Student: The target is the molybdopterin synthase sulfur carrier subunit from Basidiomycota: MSNGTPSVRVLYFASARTTIGHSSETISLPTTPFPLASLITLIANKYSSRGAEAVLRTCRWSVDNTLIEIDELIEWTLHGREEVAAIPPVSGG

The starting binder is a nanobody of 115 residues: QLQLVESGGGLVQAGGSMRLSCAASRNIRNLVVGWHRQAPGKQRELVAKIYWDITYYADSVKGRFTISRDNTKNTVYLQMNSLKVEDTAVYYCAAPDANIGEDYWGQGTQVTVSS

Predicted starting complex, target first:
Amino acid sequence: MSNGTPSVRVLYFASARTTIGHSSETISLPTTPFPLASLITLIANKYSSRGAEAVLRTCRWSVDNTLIEIDELIEWTLHGREEVAAIPPVSGG
Amino acid sequence: QLQLVESGGGLVQAGGSMRLSCAASRNIRNLVVGWHRQAPGKQRELVAKIYWDITYYADSVKGRFTISRDNTKNTVYLQMNSLKVEDTAVYYCAAPDANIGEDYWGQGTQVTVSS
Repeated sequence: MSNGTPSVRVLYFASARTTIGHSSETISLPTTPFPLASLITLIANKYSSRGAEAVLRTCRWSVDNTLIEIDELIEWTLHGREEVAAIPPVSGG
Repeated sequence: QLQLVESGGGLVQAGGSMRLSCAASRNIRNLVVGWHRQAPGKQRELVAKIYWDITYYADSVKGRFTISRDNTKNTVYLQMNSLKVEDTAVYYCAAPDANIGEDYWGQGTQVTVSS
């Protein structure tokens, strides 16, 4: 697609990587600003046959190496060019 | 296409309670669902949001309103306690279409708080 389409790079760690089947991908944003929660929904839907919703629900999320607090997640927006990481719990969550 | 239908509005005395319902035509468990309100002559404002178990409330309603969901019924609720005349508004629920970034909106339900 054209360079004018905003997108983010998503990194999947640990059980998120295992469930989804790869370590990263680029996702085009349908609009900007775009809610982080909507991005998570897109990912859960894309990998629904792999059961991604369950693992993604357990994740913490970071945007450009800033860990998003749980109460900030619902309001966080993306503008394109961010690096978003799905970080499952270490203890087997 | 997602359809949202609000219900539960009506007339209530100040200090009273009321529960609004937002029924969805399909599964909304992974969507941010929000309640908004619009008083006559004012801009629509966010009241509360819910995403999974995470909730957000506007300062004007904190401690008085509670948003909740029942995923088995595809329904989101707004429990409104200690109602004030300034809570009078049409209340709308909204949820995003994550695939296109547009929001779906219900038709709204009127809440009128009398003194």

Which part of the target are we looking at?

Tutor: A mostly helical surface. It offers nonpolar residues such as Ala37, Ile40, Leu42, Leu73 and Ile74, the polar Ser38 and Thr41, and the charged Glu53, Arg57, Asp71 and Glu75, with Pro30 and Thr31 in a loop. Numbering runs sequentially along each chain, without an antibody scheme. Every structure and outcome here is computed, and none is measured in an experiment.

Student: The first candidate is p.Asn99Asp, in CDR3. The starting design has no reliable pose, so Asn99 has no contacts to describe. True or false: this costs the binder some binding.

Tutor: False; binding is predicted to stay about the same. The pose remains uncertain with the added negative charge, and the starting design stays.

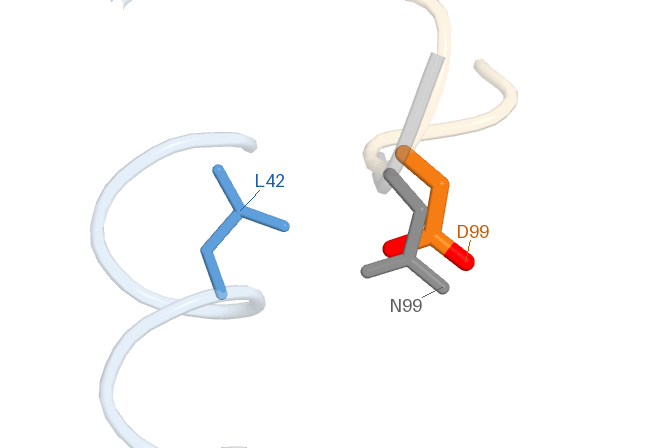
The binder's p.Asn99Asp is shown with target Leu42, with the old side chain in gray, the new one in orange and the target residue in blue. Throughout, dashed lines are the polar contacts of just the one model drawn; the description keeps to bonds found in a majority of the models.

Student: Tyr56, in CDR2, likewise has no assignable contacts. Predict the outcome of p.Tyr56Lys on complex formation.

Tutor: Complex formation is predicted to be favoured, and this becomes the best design so far. A defined pose appears, in which Lys56 hydrogen-bonds to the backbone of target Asp71 and lies against Ile74 and Glu75. Lysine plausibly suits this spot because its hydrocarbon stem can cover isoleucine while its positive tip sits near acidic residues.

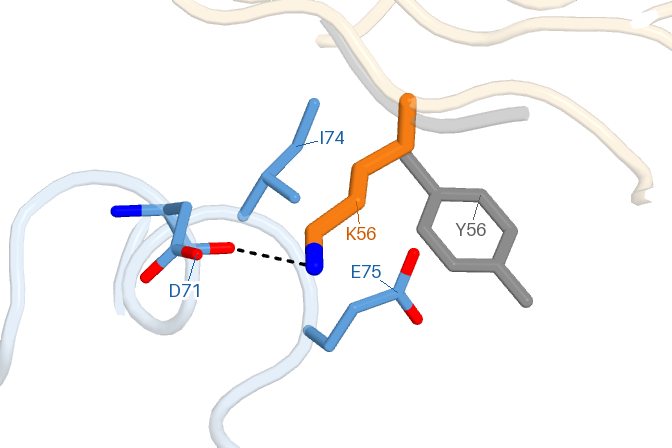
The binder's p.Tyr56Lys is shown with target Asp71, Ile74 and Glu75.

Student: Tyr51, in CDR2, hydrogen-bonds to the backbone of target Ala37 and rests on Ala37, Leu73 and Ile74. Rate p.Tyr51Val as a modification.

Tutor: Very harmful, by the prediction. With Val51 the binder can no longer be placed reliably. Valine is probably too short to span the nonpolar patch that the ring covers, so Tyr51 stays.

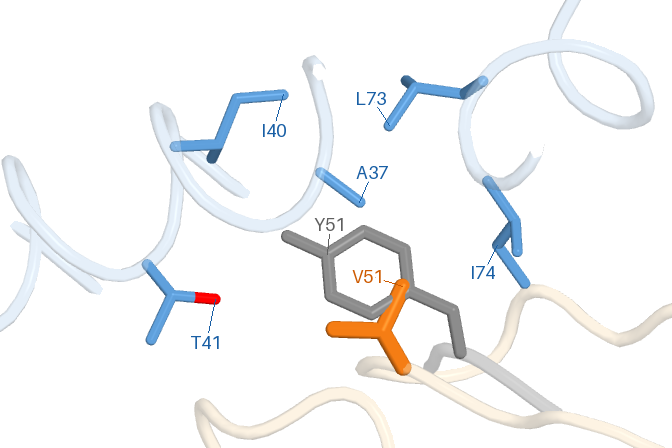
The binder's p.Tyr51Val is shown with target Ala37, Ile40, Leu73 and Ile74.

Student: Ala98, in CDR3, sits against target Ser38 and Leu42. Does p.Ala98Tyr reduce how well the binder holds on?

Tutor: No, the predicted hold is essentially unaffected. Tyr98 keeps those neighbours and also reaches target Thr41, forming a hydrogen bond. The extra contact brings no evident advantage, so Ala98 remains.

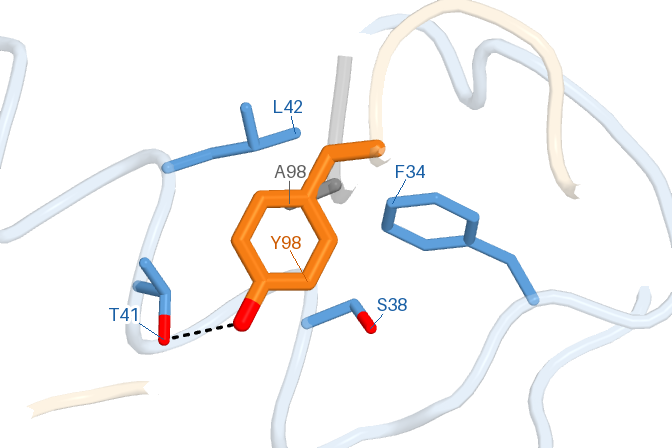
The binder's p.Ala98Tyr is shown with target Ser38, Thr41 and Leu42.

Student: Back to the binder's Tyr51, with its ring on target Ala37, Leu73 and Ile74 and its hydrogen bond to Ala37. What happens when the binder carries p.Tyr51Phe?

Tutor: Predicted binding improves, and Phe51 joins Lys56 in the best design so far. The hydrogen bond goes with the hydroxyl, but the ring keeps its neighbours and adds target Ile40. This patch seems to prefer a wholly nonpolar ring, perhaps because the hydrogen bond does not repay the cost of taking the hydroxyl out of water.

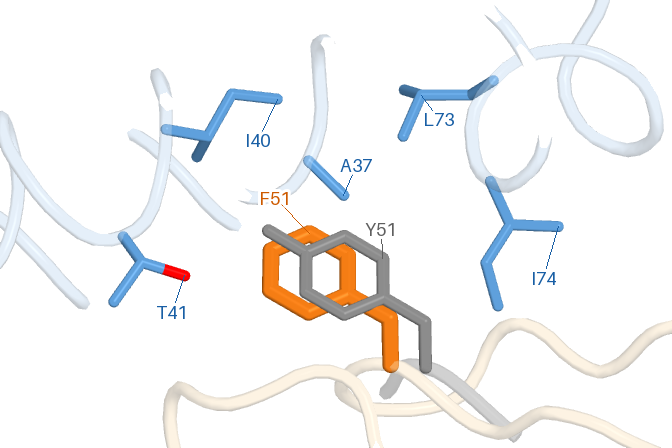
The binder's p.Tyr51Phe is shown with target Ala37, Ile40, Leu73 and Ile74.

Student: Val32, in CDR1, leans on target Ile74. Judge the p.Val32Ala variant: does binding drop?

Tutor: No, it is predicted to climb sharply, and Ala32 is carried forward with Phe51 and Lys56. Alanine loses the contact with target Ile74 and only grazes Ala37, so its own contacts do not explain the gain. A smaller side chain may let the surrounding surfaces fit together better.

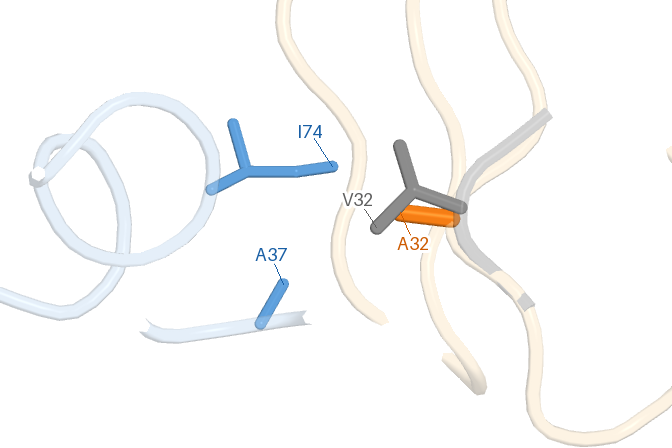
The binder's p.Val32Ala is shown with target Ala37 and Ile74.

Student: Pro96, in CDR3, just brushes target Ser38. True or false: p.Pro96Ser costs some binding.

Tutor: True, some binding is predicted to be lost, so Pro96 stays. Ser96 makes the same faint contact, which leaves the loss unexplained. One possibility is that proline's restricted backbone helps keep CDR3 in shape.

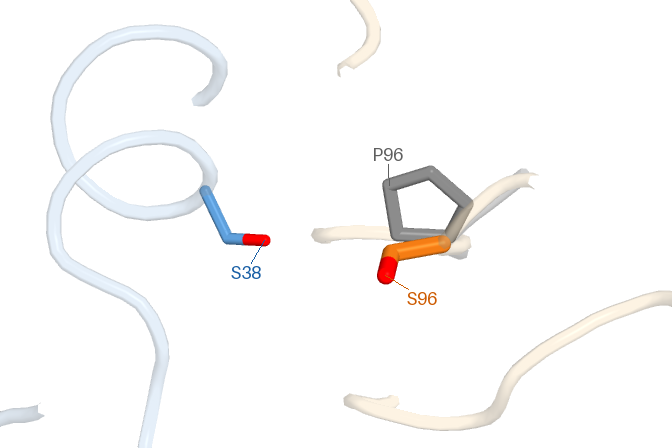
The binder's p.Pro96Ser is shown with target Ser38.

Student: The binder's Phe51 covers target Ala37, Ile40, Leu73 and Ile74. Predict the outcome of p.Phe51Pro on complex formation.

Tutor: It is predicted to be strongly disfavoured, and no dependable pose remains. Proline removes both the aromatic ring and a backbone hydrogen-bond donor, so it may distort CDR2 as well as uncover the patch. Phe51 is kept.

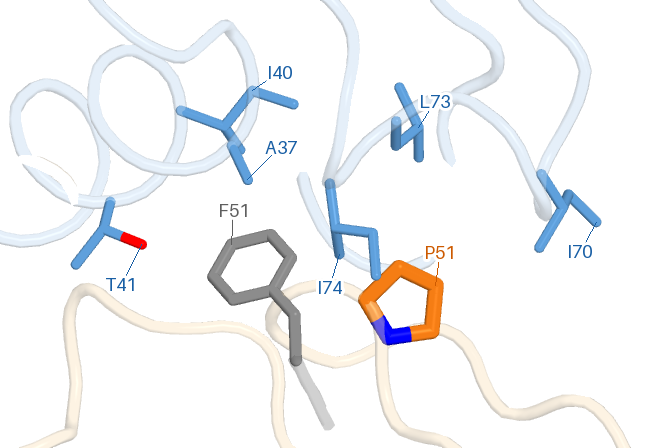
The binder's p.Phe51Pro is shown with target Ala37, Ile40, Leu73 and Ile74.

Student: In the best design so far, Asn99 of CDR3 lightly touches target Pro30 and Leu42. How do you rate p.Asn99Glu?

Tutor: Neutral, most likely, going by the prediction. Glu99 rests more fully on target Leu42, but Asn99 stays. As with aspartate earlier, a negative charge makes little difference, suggesting a peripheral position.

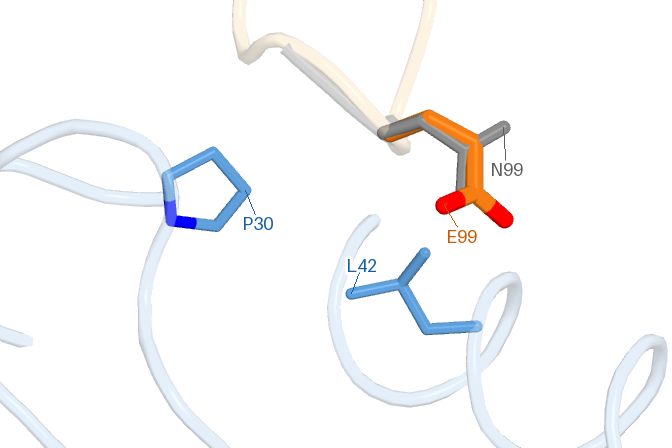
The binder's p.Asn99Glu is shown with target Pro30 and Leu42.

Student: The binder's Ala32 only grazes target Ala37. Does p.Ala32Ile loosen the hold?

Tutor: Yes, the predicted hold is greatly reduced, and Ala32 stays. Ile32 presses on target Ala37, and the binder's Ile54 gains a contact with target Ile74, so added contacts are a poor guide here. Both valine and isoleucine fare far worse than alanine, which suggests that a larger, branched side chain crowds this part of the interface.

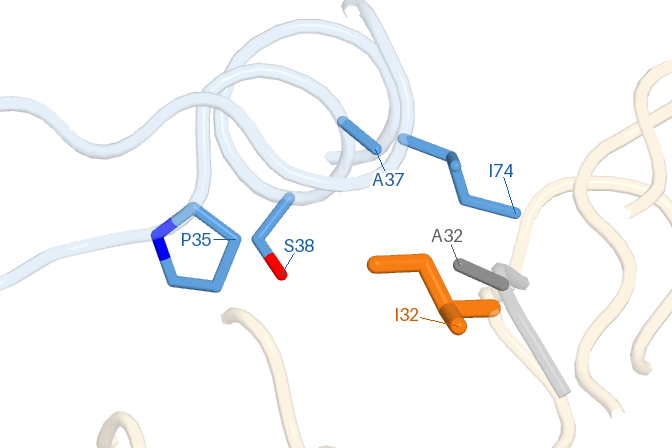
The binder's p.Ala32Ile is shown with target Ala37, Ser38 and Ile74.

Student: Ile100, in CDR3, skims target Pro30 and Thr31. What happens to binding with p.Ile100Val?

Tutor: It is expected to stay level. Val100 skims the same residues, so the carbon it lacks probably contributes little at this edge of the site. Ile100 remains.

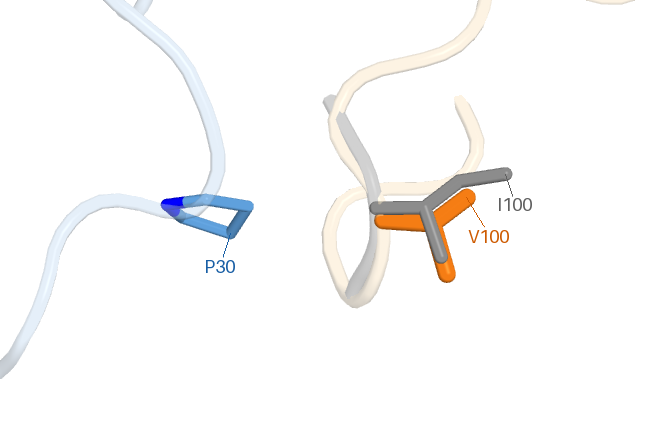
The binder's p.Ile100Val is shown with target Pro30.

Student: Judge p.Phe51Arg, which replaces the ring lying on target Ala37, Ile40, Leu73 and Ile74. Does binding drop?

Tutor: Yes, predicted binding drops steeply, and the binder's placement becomes uncertain. Arginine is large, but it would bring a charge among nonpolar side chains, where losing its surrounding water is probably costly. Phe51 stays.

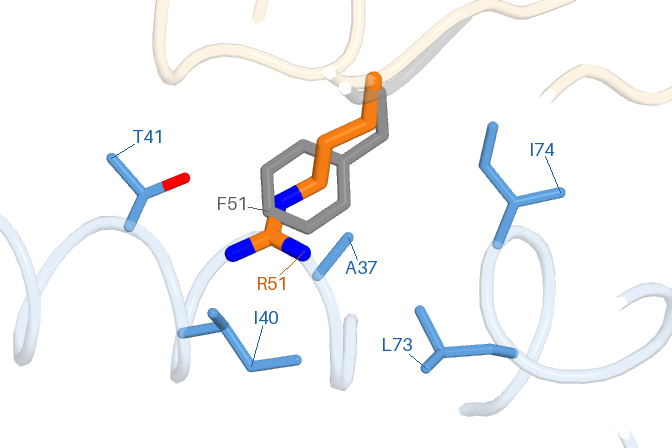
The binder's p.Phe51Arg is laid onto the earlier design's pose and shown with target Ala37, Ile40, Leu73 and Ile74.

Student: Starting from that same ring and its contacts, true or false: p.Phe51Leu costs some binding.

Tutor: True, and the predicted loss is large, so the mutation is dropped. Leu51 touches target Ala37 and Ile74 but misses Ile40 and Leu73. Being nonpolar is apparently insufficient without the ring's reach and flat shape.

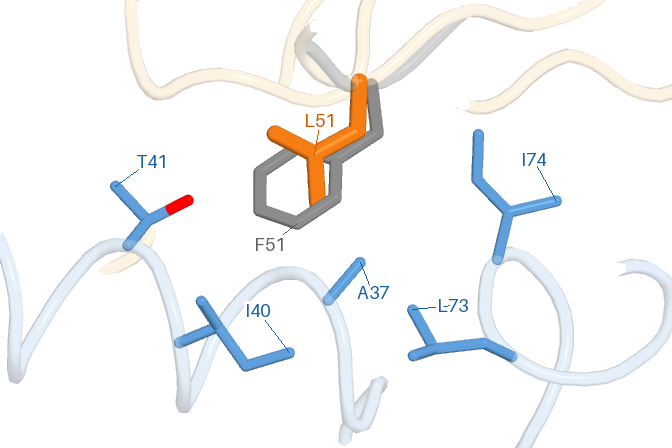
The binder's p.Phe51Leu is shown with target Ala37, Ile40, Leu73 and Ile74.

Student: Predict the outcome of p.Phe51Ile, again replacing the ring that spans target Ala37, Ile40, Leu73 and Ile74.

Tutor: Complex formation is predicted to be strongly disfavoured, and Phe51 remains. Ile51 reaches only target Ile74, and the binder's Ile54 loses its contact with target Leu73. The shorter, branched side chain probably fills the space poorly and may unsettle nearby CDR2 packing.

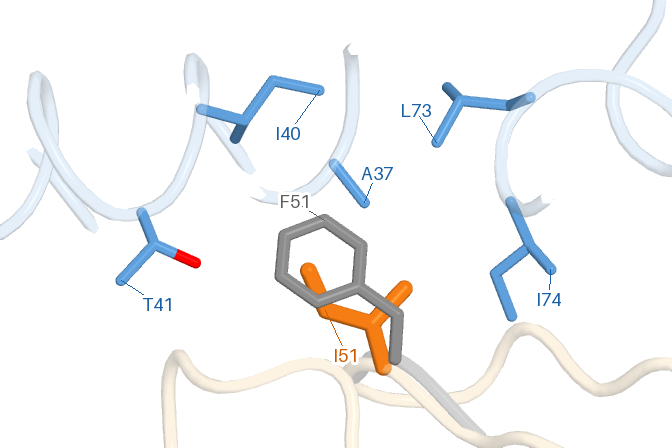
The binder's p.Phe51Ile is shown with target Ala37, Ile40, Leu73 and Ile74.

Student: Rate p.Phe51Tyr, which returns a hydroxyl to the ring on that same target patch.

Tutor: Very harmful, according to the prediction, so Phe51 stays. Tyr51 keeps all the ring's neighbours and regains the hydrogen bond to the backbone of target Ala37, but the binder's Ile54 comes away from target Leu73. Accommodating the hydroxyl may shift CDR2. The gap between the two aromatics is wider than in their earlier comparison, perhaps because the fit with Ala32 is less forgiving than with Val32.

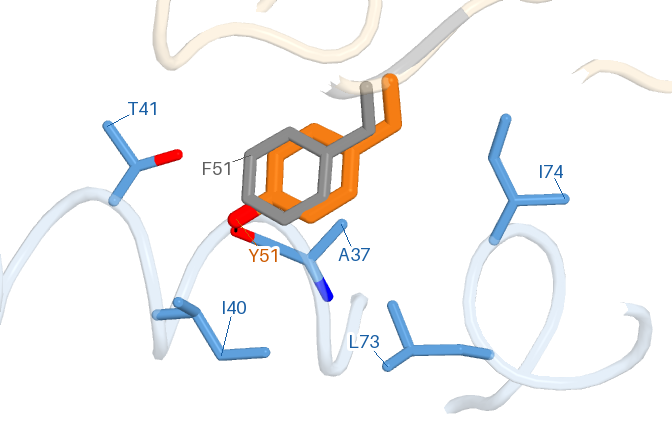
The binder's p.Phe51Tyr is shown with target Ala37, Ile40, Leu73 and Ile74.

Student: Asn30, in CDR1, lies against target Glu53, and its backbone hydrogen-bonds to target Thr41. Judge p.Asn30Gly: does binding drop?

Tutor: Yes, it is predicted to drop a long way, and Asn30 is kept. Gly30 preserves the backbone hydrogen bond but loses the contact with Glu53. The missing side chain may be responsible, as may the flexibility glycine brings to the loop.

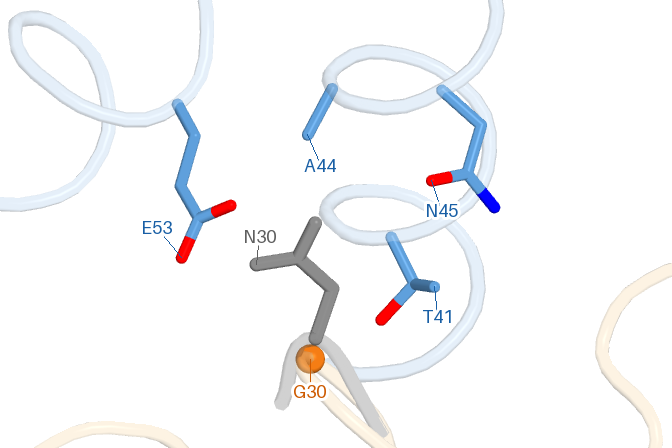
The binder's p.Asn30Gly is shown with target Thr41, Ala44, Asn45 and Glu53.

Student: Which design comes out best overall?

Tutor: The one carrying p.Val32Ala+p.Tyr51Phe+p.Tyr56Lys. It has a confidently modelled interface and is predicted to bind far better than the start. Its sequence is: QLQLVESGGGLVQAGGSMRLSCAASRNIRNLAVGWHRQAPGKQRELVAKIFWDITKYADSVKGRFTISRDNTKNTVYLQMNSLKVEDTAVYYCAAPDANIGEDYWGQGTQVTVSS

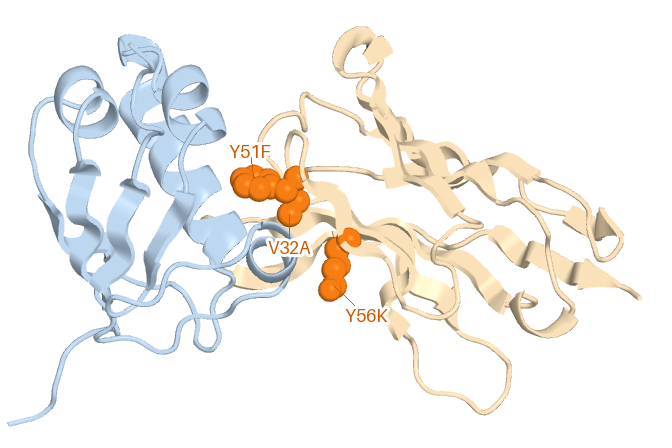
The whole final complex is shown with the target in pale blue, the binder in pale orange and the side chains that differ from the start as orange spheres.

Student: So what does this target want from a binder?

Tutor: The predictions favour an interface built around CDR2. Binder position 51 does best with phenylalanine, spanning target Ala37, Ile40, Leu73 and Ile74. Position 32 does best with a small alanine, and position 56 prefers lysine to tyrosine beside target Ile74 and Glu75. Asn30 and Pro96 are worth keeping.

In the final model, the binder's Trp52 also lies against target Ile40, Glu53, Leu56 and Arg57, and its Ile54 against target Ile70 and Leu73. Binder Leu31 meets target Thr41, and binder Lys49 meets target Ile74. Salt bridges join binder Arg29 to target Glu53 and binder Asp53 to target Arg57. No candidate changes these binder residues, so their importance is inferred from the structure alone.

The mutations tried at binder positions 98 to 100 make little predicted difference, even when they add contacts. What the predictions argue against is branched bulk at 32, glycine at 30, serine at 96, and trading the plain aromatic ring at 51 for an aliphatic side chain, proline, arginine or even tyrosine.